# Nanobody mutations at the interface with ribosome-binding factor A

The target was ribosome-binding factor A from Chloroflexus aurantiacus.

Target sequence: MAKHRLQQVADTMQRVLGDVIQKELKDPRVGFATVTGVEVSADLQHAKVRISVMGSPEEREAAMAALQRARGFLRKRVAEEMSYMRFVPELHLIQDTSLDYTMHMDEVFRAIQHERLVNPPKLDDEQ

Starting nanobody (numbered sequentially, not by an antibody scheme): EVQLVESGGGVVQPGGSLRLSCVASRIILKNEPVAWYRQTPGNQRDWLATINKWGDTAYADSVKGRFTVSRDNAKNTVYLQMNSLRPEDTALYYCRDRSSTYWGQGTLVTVSS

All structures and binding outcomes here were computed predictions, and none was measured experimentally.

## Design 1: P33H

Binder P33, in CDR1, rested against target G31 and F32. P33H was predicted to impair binding. The variant could not be placed reliably on the target, but histidine may have been too large for a spot that suited proline's compact ring.

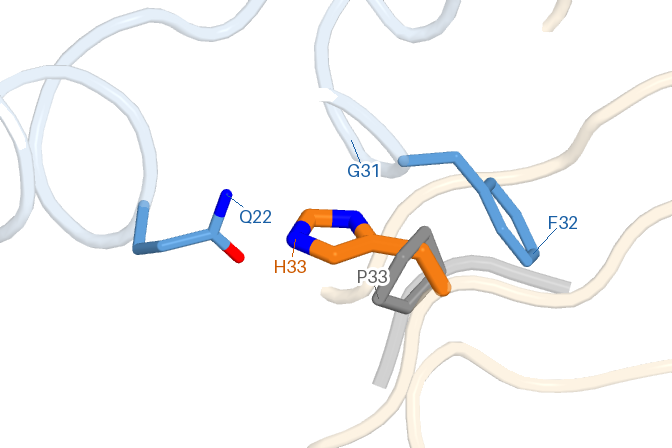
P33H near target Q22, G31 and F32, with the old side chain in gray, the new one in orange and target residues in blue. Here and below, any dashes link polar atoms that lie close in one sampled model; a bond that most other predictions lack is treated as absent in the text.

## Design 2: R96L

Binder R96, in CDR3, lay against target M54. Carrying R96L, the binder was predicted to bind far worse than the parent sequence. No dependable model of the complex emerged. Leucine usually suits a methionine neighbor, so arginine probably supplied more than hydrophobic contact.

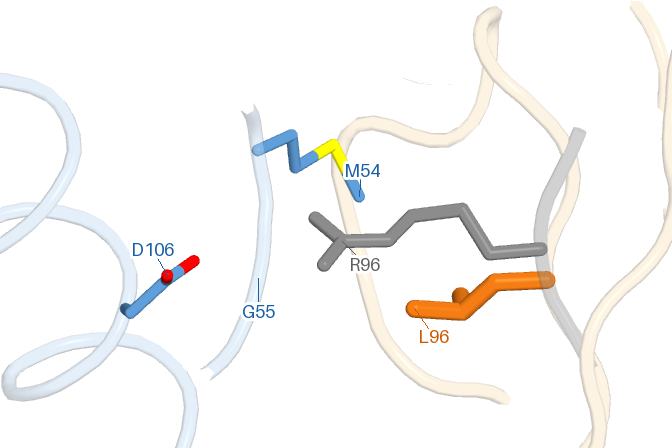
R96L with target M54, G55 and D106.

## Design 3: R96A+D97A

Alanines replaced two CDR3 residues: R96, which contacted target M54, and D97, which grazed target F32. The bottom line on R96A+D97A was much poorer predicted binding. The new contacts were uncertain. Losing the long arginine was a plausible cause, although the two mutations were not separated.

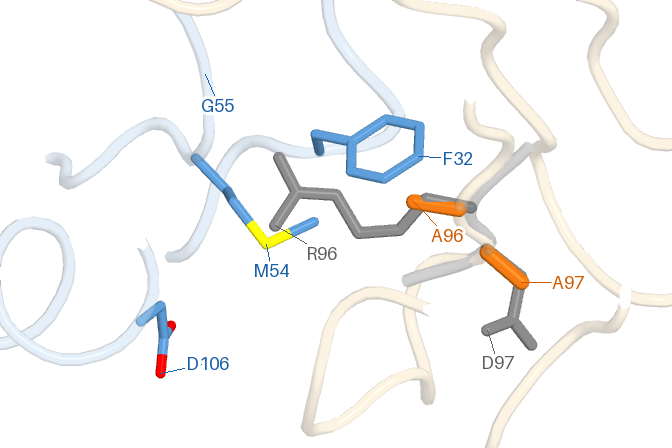
R96A+D97A with target F32, M54, G55 and D106.

## Design 4: R96E+S100G

This design reversed the charge of binder R96, beside target M54, and removed the side chain of CDR3 residue S100, which brushed the same methionine. R96E+S100G was expected to make a far poorer binder than the parent sequence. Its placement was unresolved. The shorter, acidic glutamate or a more flexible loop could have been responsible.

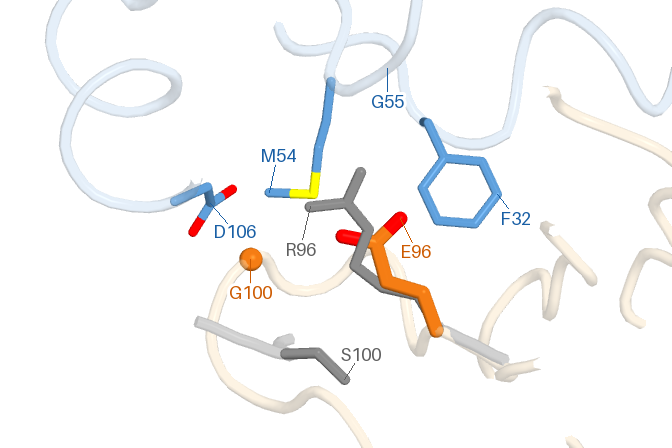
R96E+S100G laid onto the parent's pose, with target F32, M54, G55 and D106.

## Design 5: T50A+T57S

In CDR2, binder T50 sat against target P28, which binder T57 only just reached. For T50A+T57S, computed affinity was much lower than for the parent sequence. No trustworthy binding geometry was found. Both mutations removed a branched side chain, possibly loosening CDR2 around the target proline.

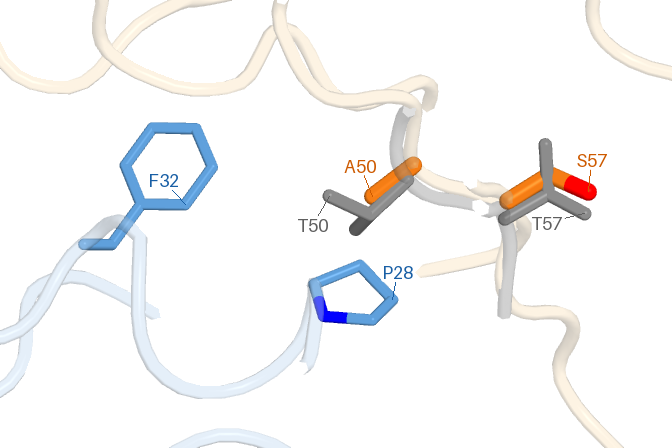
T50A+T57S laid onto the parent's pose, with target P28 and F32.

## Design 6: D97W

Tryptophan replaced binder D97, which had only marginal contact with target F32. The D97W variant was predicted to bind the target less strongly than the parent sequence. Its contacts could not be assigned with confidence, but the bulky ring may have been hard to accommodate in CDR3.

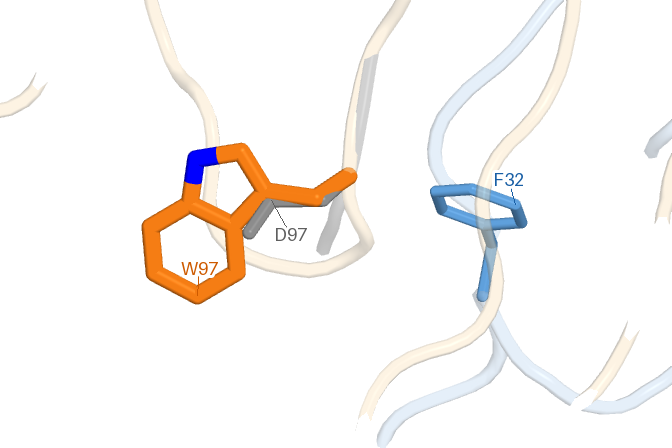
D97W laid onto the parent's pose, with target F32.

## Design 7: D56N

Binder D56, in CDR2, leaned on target P28. D56N was predicted to improve binding, and this design replaced the starting nanobody as the parent sequence.

N56 kept the proline contact and added a hydrogen bond to the backbone of target K26. An amide can donate a hydrogen bond where a carboxylate cannot, which may explain the gain. The binder also shifted: its T50 left target P28, and its framework residues P41 and R45 left target H114 and R110, respectively.

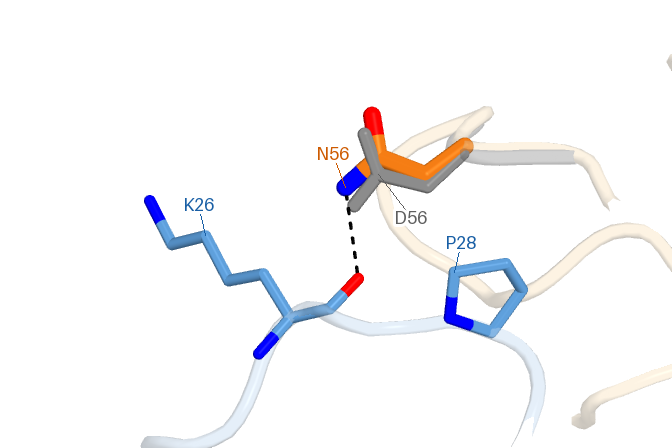
D56N with target K26 and P28, the old binder laid onto the new pose.

## Design 8: P33L

Binder P33 still contacted target G31 and F32. Carrying P33L, the binder was expected to bind worse than the parent sequence. Leucine reached the same residues, but the binder moved, and its R98 traded a hydrogen bond to target Q22 for one to the backbone of target F32. As with histidine, extra bulk or the loss of proline's rigidity may have disturbed the fit.

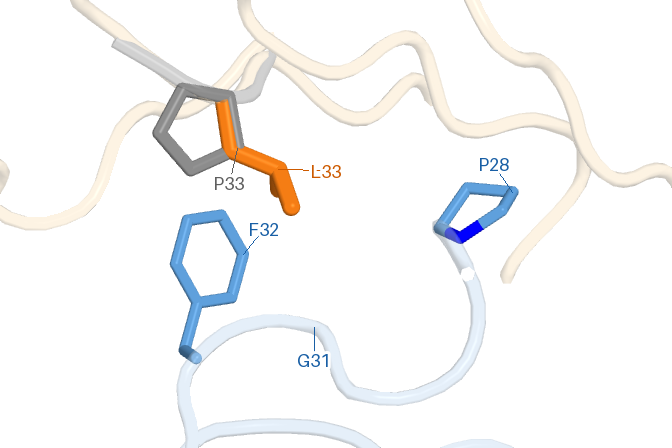
P33L with target P28, G31 and F32, the old binder laid onto the new pose.

## Design 9: D97S+R98K

In the parent's CDR3, D97 now formed a salt bridge with target R116, while R98 hydrogen-bonded to target Q22 and lay on target F32. The net result of D97S+R98K was improved predicted binding, and both mutations joined D56N in the parent sequence.

In the repositioned binder, S97 only skimmed target F32 and M54. K98 kept the F32 contact and hydrogen-bonded to the backbone of target A33, in a strand. That bond may have helped offset the lost polar contacts, but neither mutation was tested alone.

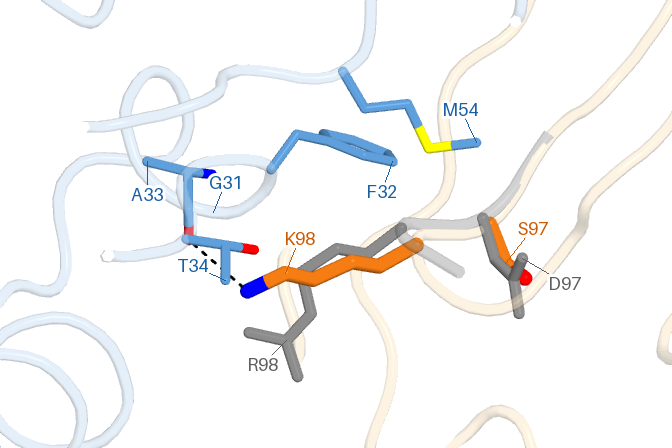
D97S+R98K with target G31, F32, A33, T34 and M54, the old binder laid onto the new pose.

## Design 10: N52D

Binder N52, in CDR2, hydrogen-bonded to the backbone of target K26 and touched target P28. N52D was predicted to give a much poorer binder than the parent sequence. D52 retained the proline contact but lost the hydrogen bond, and binder T50 lost a contact it had acquired with target F32. Mirroring D56N, this suggested that the target loop favored neutral donors over carboxylates.

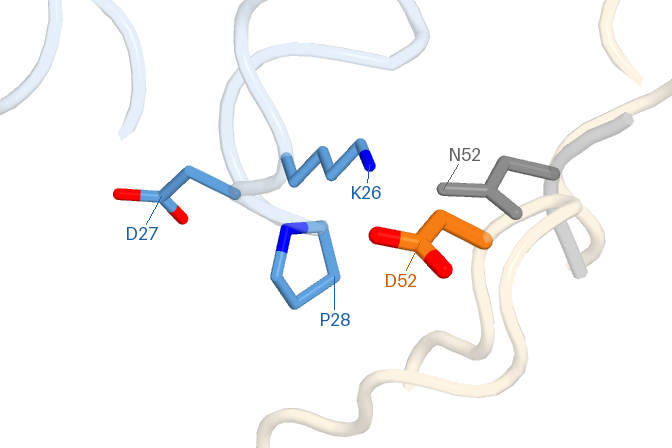
N52D with target K26, D27 and P28.

## Design 11: R96I

Isoleucine replaced binder R96, which still lay against target M54. Predicted affinity for R96I was far below that of the parent sequence. The complex was too uncertain to interpret. Like leucine, isoleucine may have lacked the necessary reach or charge.

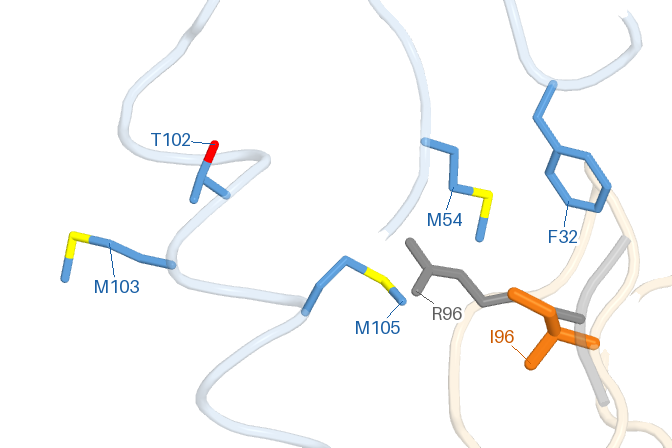
R96I with target F32, M54, T102, M103 and M105.

## Design 12: A58V

Binder A58, in CDR2, touched target P28. The A58V variant was modelled as binding the target more strongly than the parent sequence, and the mutation was carried forward. With a shift in the binder's position, V58 contacted both target P28 and R29. Its two extra carbons probably covered this surface more fully.

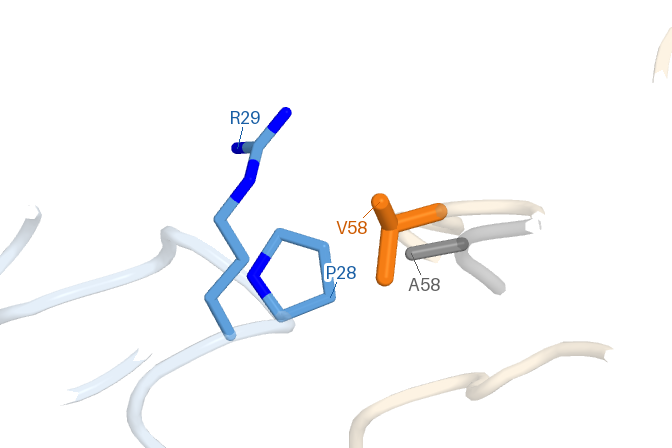
A58V with target P28 and R29.

## Design 13: R96Y+S100R

Binder R96 rested on target M54, which binder S100 touched lightly. R96Y+S100R was expected to impair binding severely.

Y96 contacted target F32, M54 and H104, while R100 found no consistent partner. The binder moved, bringing framework Y37 against target M105, Q39 against target F109, and R45 into a salt bridge with target D106. These added contacts did not explain the decline, which matched every other design lacking R96.

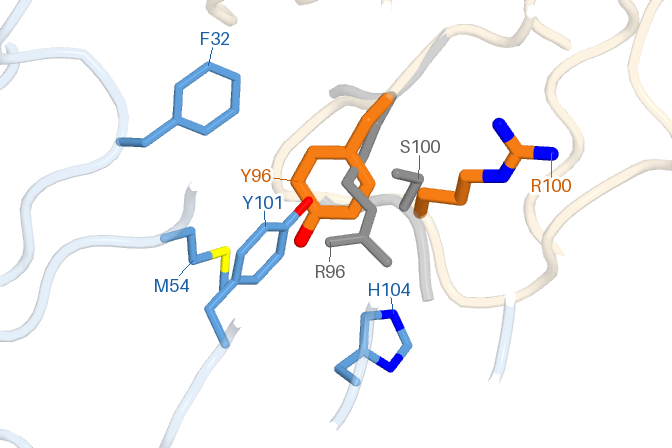
R96Y+S100R with target F32, M54, Y101 and H104, the old binder laid onto the new pose.

## Design 14: W54S

Binder W54, in CDR2, spanned target K23, L25 and K26. Carrying W54S, the binder was predicted to bind much worse than the parent sequence. Serine made no lasting target contact, although binder R45 gained a salt bridge with target D106 as the complex rearranged. The broad indole ring had probably supplied important packing against the leucine and lysines.

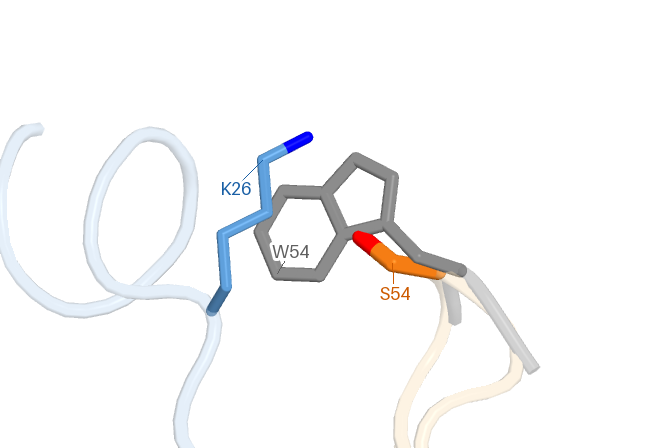
W54S with target K26, the old binder laid onto the new pose.

## Design 15: A35D+T50V

Binder A35 in CDR1 and T50 in CDR2 both abutted target F32. The bottom line on A35D+T50V was far poorer computed binding. No reliable arrangement of the complex emerged. Burying a carboxylate against the phenyl ring would probably be costly, but T50V may also have contributed.

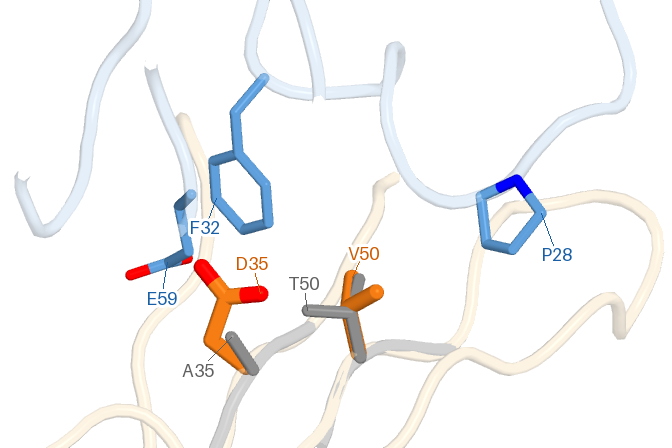
A35D+T50V laid onto the parent's pose, with target P28, F32 and E59.

## Design 16: A35V

Valine replaced binder A35, next to target F32. The A35V variant was modelled as a far weaker binder than the parent sequence. V35 still met F32, but the binder was displaced: its T50 lost contact with that ring, and its K98 lost a hydrogen bond to target T34. Even a modest nonpolar enlargement seemed to crowd the site.

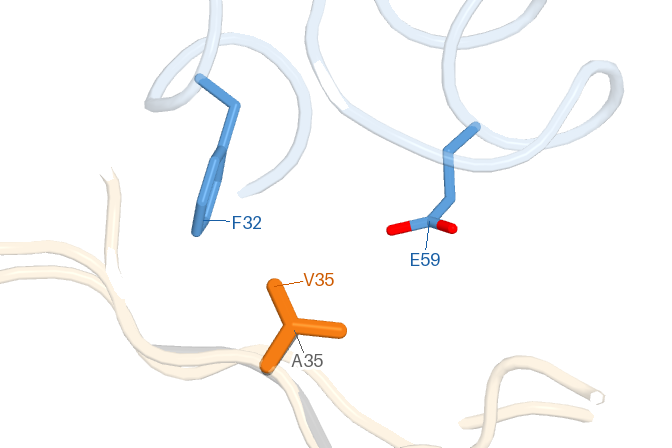
A35V with target F32 and E59, the old binder laid onto the new pose.

## Design 17: S97Y

Binder S97 made glancing contact with target F32 and M54. For S97Y, expected affinity was lower than for the parent sequence. Tyrosine merely grazed F32, the binder shifted, and its K98 lost the hydrogen bond to target T34. As with tryptophan here, a large aromatic side chain may have unsettled CDR3.

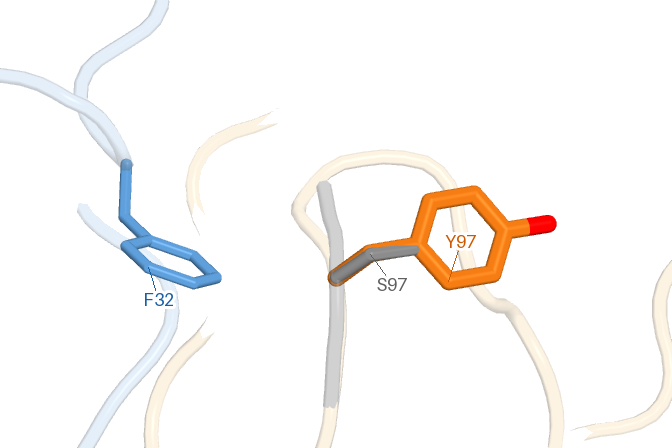
S97Y with target F32, the old binder laid onto the new pose.

## Final design

Design 12, carrying D56N+A58V+D97S+R98K, was the best overall. It was predicted to bind far better than the starting nanobody, and its interface was modelled with confidence.

Final sequence: EVQLVESGGGVVQPGGSLRLSCVASRIILKNEPVAWYRQTPGNQRDWLATINKWGNTVYADSVKGRFTVSRDNAKNTVYLQMNSLRPEDTALYYCRSKSSTYWGQGTLVTVSS

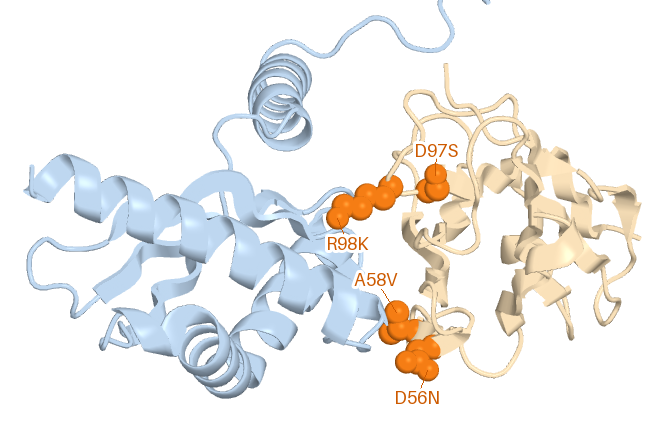
The final complex, with the target in pale blue, the binder in pale orange and side chains that differ from the start as orange spheres.

## What the target wanted from a binder

Around target K26 and P28, the predictions favored neutral hydrogen-bond donors at binder positions 52 and 56, where asparagine outperformed aspartate. They also favored nonpolar packing on either side: a broad W54 against target K23, L25 and K26, and V58 against target P28 and R29.

Target F32 was surrounded by binder P33, A35, T50 and K98, with compact residues preferred at 33 and 35. In CDR3, the predictions favored R96 against target M54, along with the S97 and K98 pair, whose lysine hydrogen-bonded to target A33 and T34. Binder Y37 and W47 met the target helix at E58 and E59, and binder K53 bonded to the backbone of target Q22, but these three positions were not varied.

The predictions argued against replacing binder R96, shrinking W54, enlarging P33 or A35, placing acids at 52 or 56, or putting a large aromatic residue at 97.